Mutational analysis of a nanobody against a DUF5655 domain protein

The target is a DUF5655 domain-containing protein from Mycobacteriaceae, possibly one domain of it.

Target sequence: MTVVDDWQRTCSEFRIEEIWTGVFASGFGEVGDGRSFSFHTEQHRLVVDIYRPRLAGPVPHDEDVVARGSRHLFEIDVTDERSLAAAVRDVVSGLTR

The site spans strand residues Arg45 and Arg68 to His72, loop residues Gln43, His44, Phe74 and Glu75, and helical residues Asp90, Val91, Gly94 and Leu95. The binder is a nanobody, numbered sequentially along its chain. All binding outcomes here are computational predictions from modelled structures, and nothing is measured.

Starting design: QVQLQESGGGLVQPGGSLRLSCAASGDISSFYASGWYRQSPGKQRELVATISSSGKTYHVYSVKGRFTISRENAKNAWYLQMNSLKPEDTGVYYCHAEISVTTESWGQGTQVTVSS

Here is the predicted structure of the unmutated complex.
């Protein structure tokens, strides 16, 4: 195993790159398998889009969406970063099983 | 797949009441949430109310205090009691099930018209 392999293995983990909390929470991140995701709150639901790997440009488009999921916001404090991040991880995990 | 069917819509005068029912073709006890949306002419479908599997409820501000969502697992059904109806409540009402993070189901819709 080389140093490059270790770096690539580390970079292939689930992570949230940006997260904005509040009534209109949103953000984006990486699934960990080459796909990215974005999320936002809408009508008392957390909505997550998973995008295909190797996007054509820097901003994903609707045709890049390969999976979409959501959950209700009950028991989620969207003003608390840890609560929101845990919910995002749960939805992404459900979409990628 | 779960099928949903609304009933209880109709024509009612302002200040009147209606009770909408949603019947599901399968067991609803494991649904993440059950809800009601509505769509007025020329507008997008919008949430009205939702109820979680544990019985927690959320109502949008415009209906809070007038509408009440409820759920009856034994009958595989949920309801929307609509009181003090206003012309602004006119629209097609759709029941909605959030079965899992990847799976949802919608009814075909029932017309509610509030007019004198």
């Amino acid at each position: 195993m080389t140093v490059v392999d270790d770096w690539q293995r580390t970079c292939s983990e689930f992570r949230i790159e940006e997260i904005w909390t509040g009534v209109f929470a949103s953000g984006f991140g990486e699934v960990g398998d080459g796909r990215s995701f974005s999320f936002h709150t809408e009508q008392h639901r957390l909505v997550v889009d998973i995008y295909r790997p190797r996007l054509a440009g820097p901003v994903p488009h609707d045709e890049d969406v390969v999976a979409r999921g959501s959950r209700h916001l009950f028991e989620i404090d969207v003003t608390d970063e840890r609560s929101l991040a845990a919910a995002v991880r749960d939805v992404v995990s459900g979409l990628t099983r | 797949q779960v099928q949903l069917q609304e009933s209880g819509g109709g024509l009612v005068q302002p200040g009147g009441s209606l009770r909408l029912s949603c019947a599901a073709s399968g067991d609803i006890s494991s649904f993440y949430a059950s809800g009601w949306y509505r769509q007025s002419p020329g507008k997008q479908r919008e949430l009205v109310a939702t109820i979680s599997s544990s019985g927690k409820t959320y109502h949008v501000y415009s209906v809070k205090g007038r509408f009440t969502i409820s759920r009856e697992n034994a009958k595989n059904a949920w309801y929307l009691q609509m009181n003090s109806l206003k012309p602004e409540d006119t629209g097609v009402y759709y029941c909605h099930a959030e079965i899992s993070v990847t799976t949802e189901s919608w009814g075909q819709g029932t017309q509610v018209t509030v007019s004198s």

The first round tests A33V in the binder's CDR1, where alanine rests against the target's His72. The modelled interaction gets much weaker, and the mutation is dropped. No reliable pose emerges, possibly because a branched side chain is too bulky for the space beside the histidine.

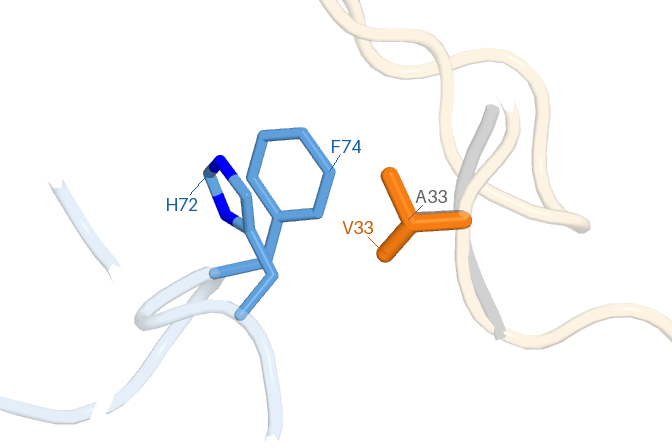
A33V near the target's His72 and Phe74, with the old side chain gray, the new one orange and target residues blue. Throughout, dashed lines are the polar contacts of just the one model drawn; the text goes by what most predictions agree on, which may be fewer bonds.

Next is E98Q in CDR3. The glutamate forms a salt bridge with the target's Arg45, contacts Arg71 and His72, and hydrogen bonds to the His72 backbone. The mutation is predicted to boost binding and is kept. Glutamine hydrogen bonds to the target's Arg45 and to both the side chain and backbone of Ser70, while staying against Arg71. The binder's Thr50 also gains contact with His72. An amide can donate as well as accept hydrogen bonds, which may be worth more here than a charge.

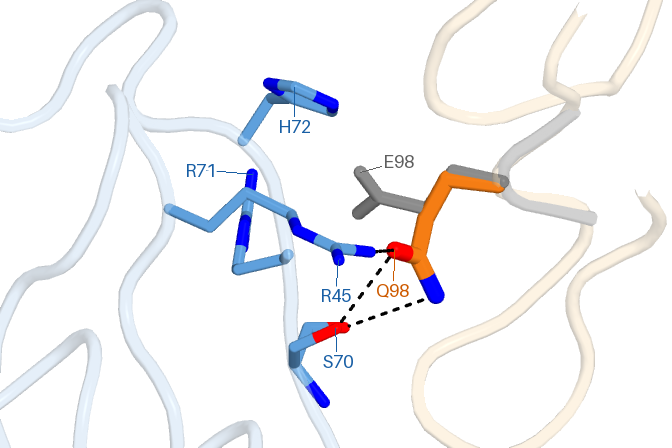
E98Q with the target's Arg45, Ser70, Arg71 and His72.

S54T+Y58L alters two CDR2 residues: a serine that grazes the target's Glu75 and a tyrosine that lies against its His44 and Phe74. This variant ranks far below the best design so far and is discarded. It has no dependable pose. Losing the aromatic ring is a plausible cause, although the two effects cannot be separated.

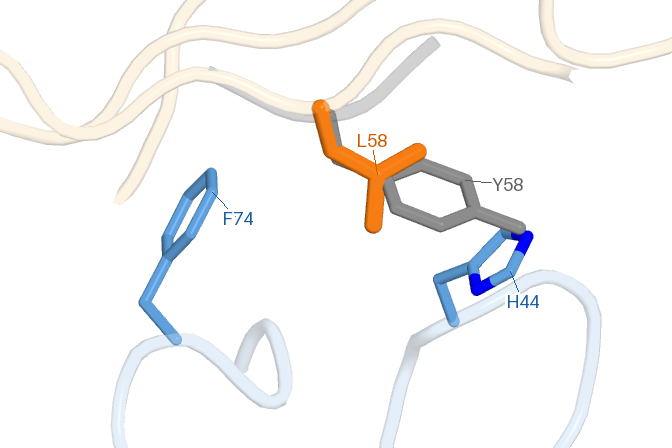
Y58L with the target's His44 and Phe74.

In K56L+E104I, the CDR2 lysine contacts the target's Phe74 and pairs with Glu75, while the CDR3 glutamate pairs with the target's Arg45. The combination is predicted to be very harmful and is set aside. The complex cannot be modelled with confidence. Two salt bridges are removed at once, and this round cannot show which matters more.

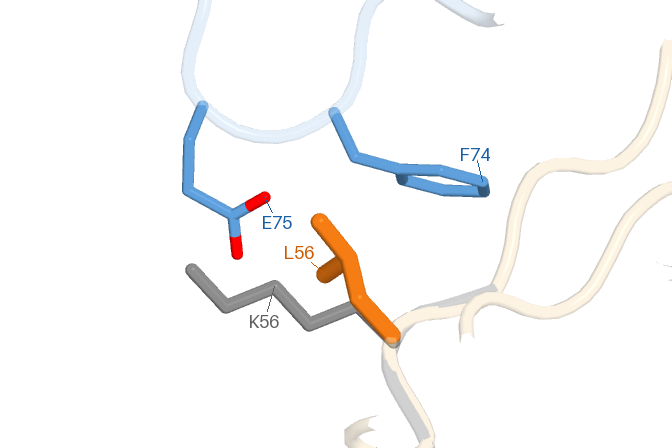
K56L laid onto the earlier design's pose, with the target's Phe74 and Glu75.

The following round makes S52L+V101A. The CDR2 serine touches the target's Phe74, and the CDR3 valine sits against Val91 and Gly94 while its backbone hydrogen bonds to that of Ser70. Predicted binding diminishes sharply, so neither mutation is retained. No trustworthy pose is found. Leucine may crowd Phe74, alanine may cover too little of the helix, or both.

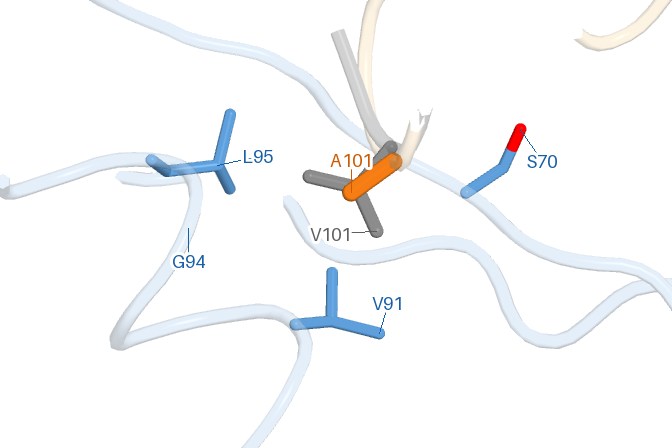
V101A laid onto the earlier design's pose, with the target's Ser70, Val91, Gly94 and Leu95.

V101F+T102S changes the same valine and the neighbouring threonine, which contacts the target's Leu95. The pair outperforms the best design so far in silico and is carried forward. Phe101 keeps the backbone bond to Ser70 and reaches across the target's Arg71, Asp90, Val91 and Gly94. Ser102 only brushes Arg68, Gly69 and Leu95, and the binder's Gln98 no longer rests on Arg71. The ring may fill the surface between strand and helix more completely, but neither mutation is tested alone here.

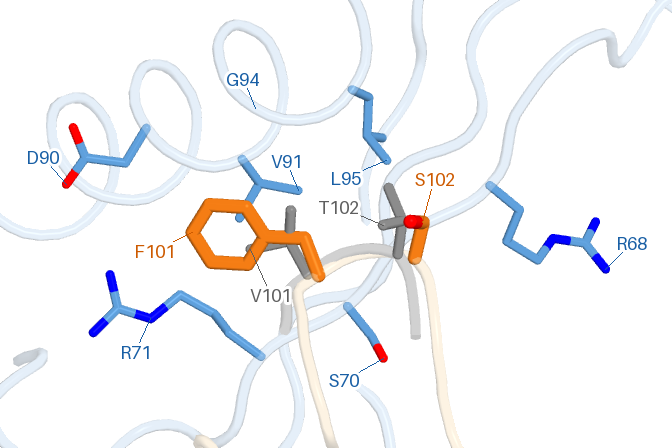
V101F+T102S with the target's Arg68, Ser70, Arg71, Asp90, Val91, Gly94 and Leu95.

A33G+S102R removes the binder's methyl group beside the target's His72 and replaces the serine lying loosely by Arg68, Gly69 and Leu95. The variant ranks much lower and is abandoned. Its placement is unresolved. Glycine could sacrifice packing and loosen CDR1, while the new arginine could be repelled by the target's Arg68.

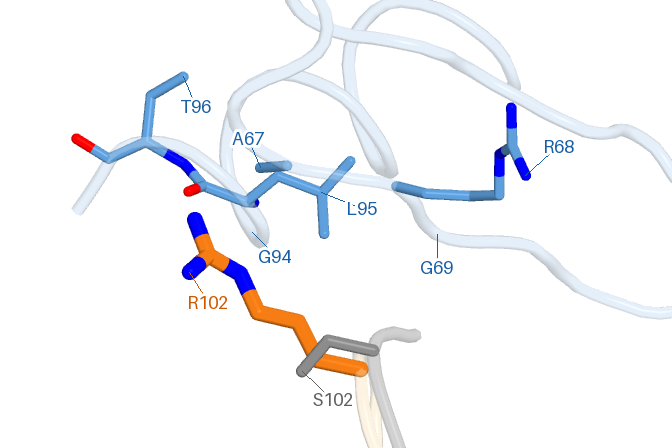
S102R laid onto the earlier design's pose, with the target's Arg68, Gly69, Gly94 and Leu95.

Y32H concerns a CDR1 tyrosine whose backbone initially bonds to the target's His72 but which by now has no consistent target contact. The mutation is predicted to be helpful and joins the design. Histidine makes no consistent contact either, so the contacts do not explain the gain.

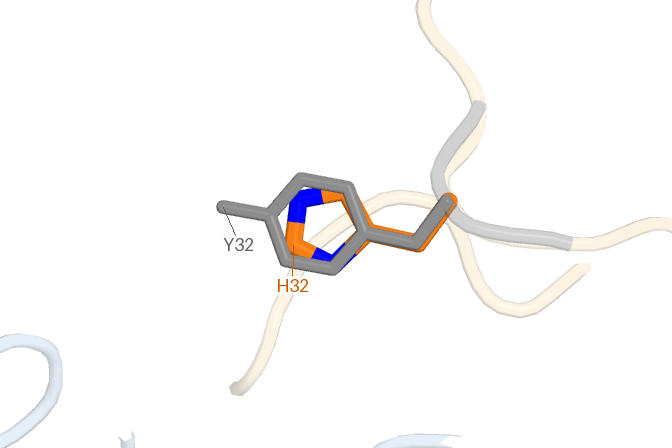
Y32H, with no target residue close enough to be drawn.

With Y58N, a small amide replaces the binder's ring against the target's His44 and Phe74. The modelled interaction becomes much weaker, and tyrosine stays. Asparagine touches His44 but loses Phe74, and a new contact between the binder's Gln98 and His72 does not compensate. A broad side chain appears necessary to cover both target rings well.

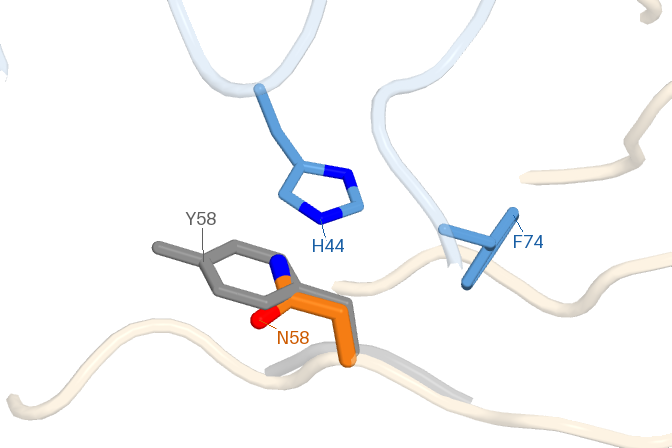
Y58N with the target's His44 and Phe74.

Q98E exchanges the binder's glutamine, hydrogen bonded to the target's Arg45 and Ser70, for the original glutamate. This is predicted to diminish binding greatly and is not adopted. Glutamate returns to Arg71 and His72, bonding to the His72 backbone, but the Arg45 salt bridge does not reappear. The binder's His32 gains a backbone bond to His72, while its Thr50 loses His72 and its Phe101 loses Gly94. The amide's bonds to Ser70 probably help seat the surrounding interface.

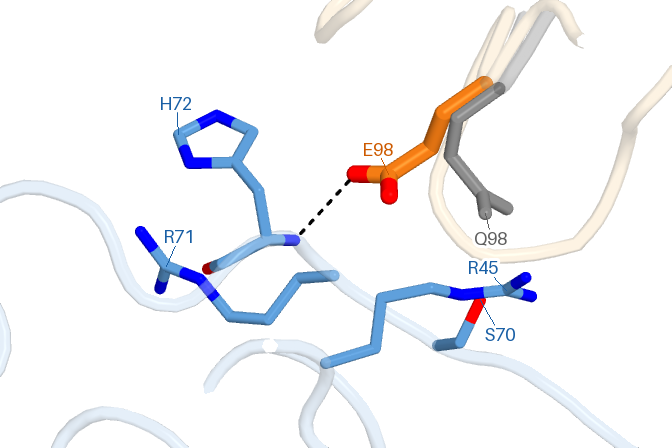
Q98E with the target's Arg45, Ser70, Arg71 and His72.

Y58D puts an acid in place of the binder's tyrosine on the target's His44 and Phe74. It underperforms by a wide margin in silico and is rejected. Aspartate hydrogen bonds to His44 and touches Phe74, which gains contact with the binder's Ala33 but loses its Lys56. Reaching both target residues is apparently insufficient without the large aromatic surface.

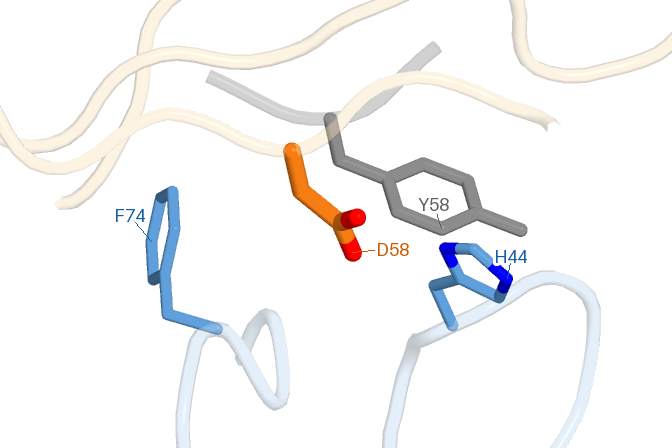
Y58D with the target's His44 and Phe74.

F101M replaces the CDR3 ring spanning the target's Arg71, Asp90, Val91 and Gly94. The variant ranks lower, so phenylalanine remains. Methionine preserves the Ser70 backbone bond and the contacts with Asp90 and Val91, but misses Arg71 and Gly94. The binder's Gln98 also loses its bond to the Ser70 backbone. A flexible hydrophobic chain seems to cover this patch less well than a flat ring.

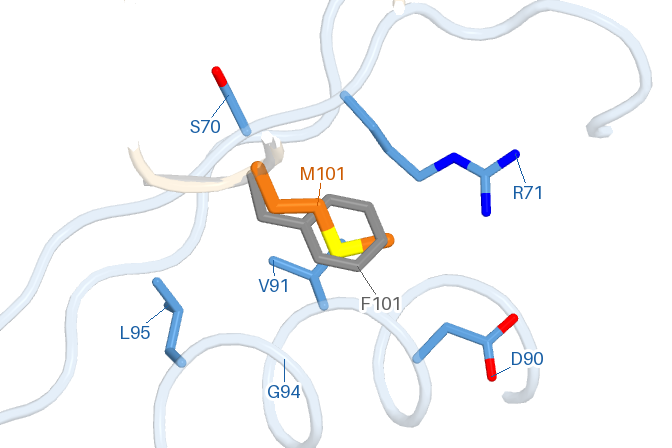
F101M with the target's Ser70, Arg71, Asp90, Val91, Gly94 and Leu95.

K56L is then made alone, at the CDR2 lysine that lies on the target's Phe74 and forms a salt bridge with Glu75. It is predicted to be harmless but brings no clear gain, and lysine is retained. Leucine touches both residues without the charge pair, suggesting that packing suffices here. This points to E104I as the likelier cause of the earlier paired loss, although the design has changed since then.

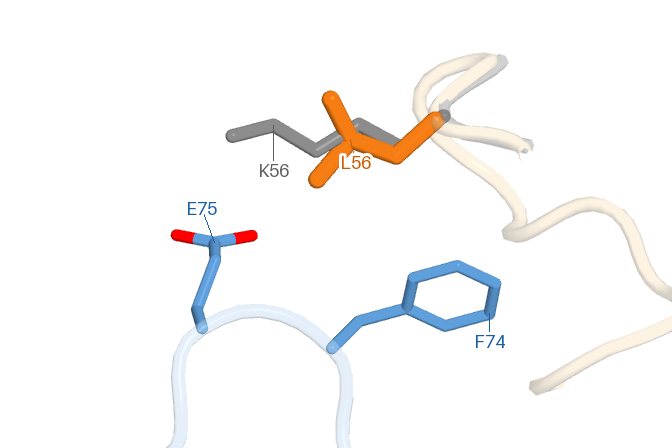
K56L with the target's Phe74 and Glu75.

Q98K introduces a positive charge where the binder's glutamine bonds to the target's Arg45 and Ser70. Predicted binding falls steeply, and the mutation is discarded. No credible pose results. Lysine cannot accept a hydrogen bond as the amide does, and the target's Arg45 and Arg71 probably repel it.

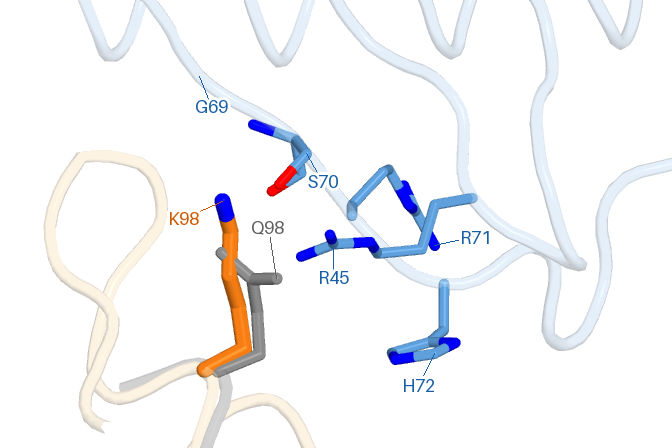
Q98K laid onto the earlier design's pose, with the target's Arg45, Ser70, Arg71 and His72.

I51L swaps a CDR2 isoleucine that only skims the target's Phe74. The ranking is essentially unchanged, and isoleucine stays. Leucine makes the same marginal contact, consistent with a minor role at the interface.

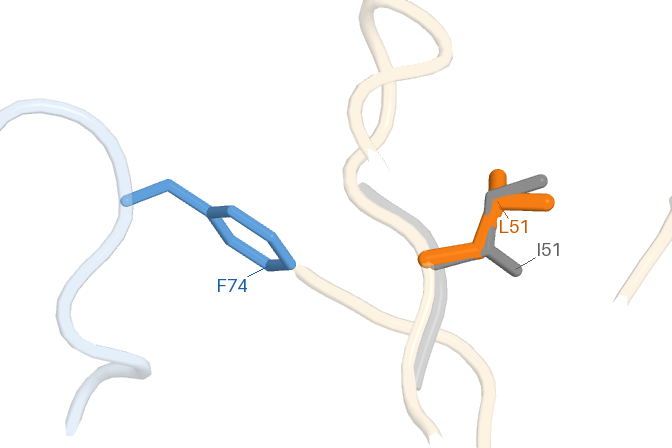
I51L with the target's Phe74.

T50K+F101E places charges at the CDR2 threonine touching the target's His72 and Phe74 and at the CDR3 phenylalanine covering Arg71, Asp90, Val91 and Gly94. The pair is predicted to be severely harmful and is dropped. The model finds no convincing pose. Lysine may be too long for the space by the two rings, and glutamate would face hydrophobic Val91 and acidic Asp90, so either could be responsible.

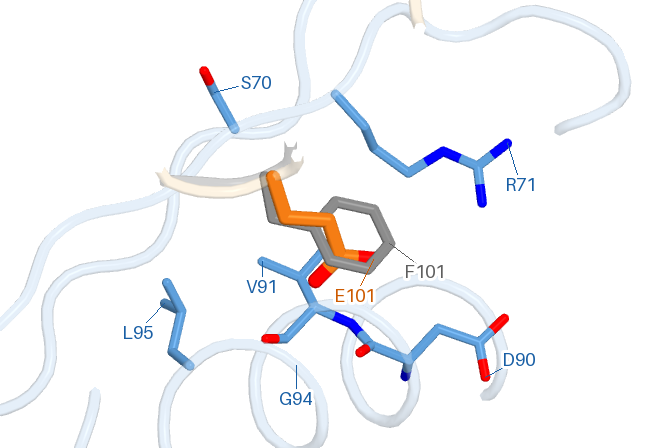
F101E laid onto the earlier design's pose, with the target's Ser70, Arg71, Asp90, Val91, Gly94 and Leu95.

The best design overall carries Y32H+E98Q+V101F+T102S. It ranks far higher than the starting design, and its interface is predicted with confidence.

Final design: QVQLQESGGGLVQPGGSLRLSCAASGDISSFHASGWYRQSPGKQRELVATISSSGKTYHVYSVKGRFTISRENAKNAWYLQMNSLKPEDTGVYYCHAQISFSTESWGQGTQVTVSS

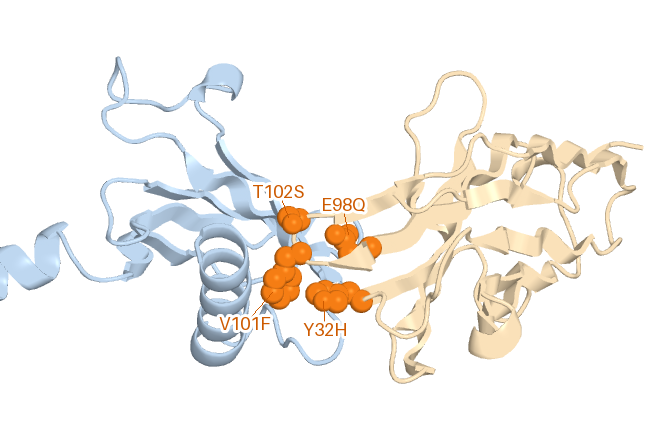
The final complex, with the target pale blue, the binder pale orange and side chains that differ from the start as orange spheres.

Against this target, the predictions favor two aromatic anchors and a neutral amide. The binder's Tyr58 covers the target's His44 and Phe74, its Phe101 lies between Arg71 and the helix while bonding to the Ser70 backbone, and its Gln98 links the target's Arg45 and Ser70. Binder Glu104 is probably worth keeping for its salt bridge to that arginine. The small binder residues Ala33, Thr50 and Ser52 fit around the target's His72 and Phe74, though the evidence at 50 and 52 comes only from paired mutations. In the framework, the binder's Arg45 and Leu47 make backbone bonds to the target's Gln43, but remain untested. Binder positions 51 and 56 tolerate leucine, and histidine is preferred to tyrosine at 32 for reasons that are unclear. The predictions argue against valine at 33, smaller side chains at 58, either charge at 98 and giving up the ring at 101.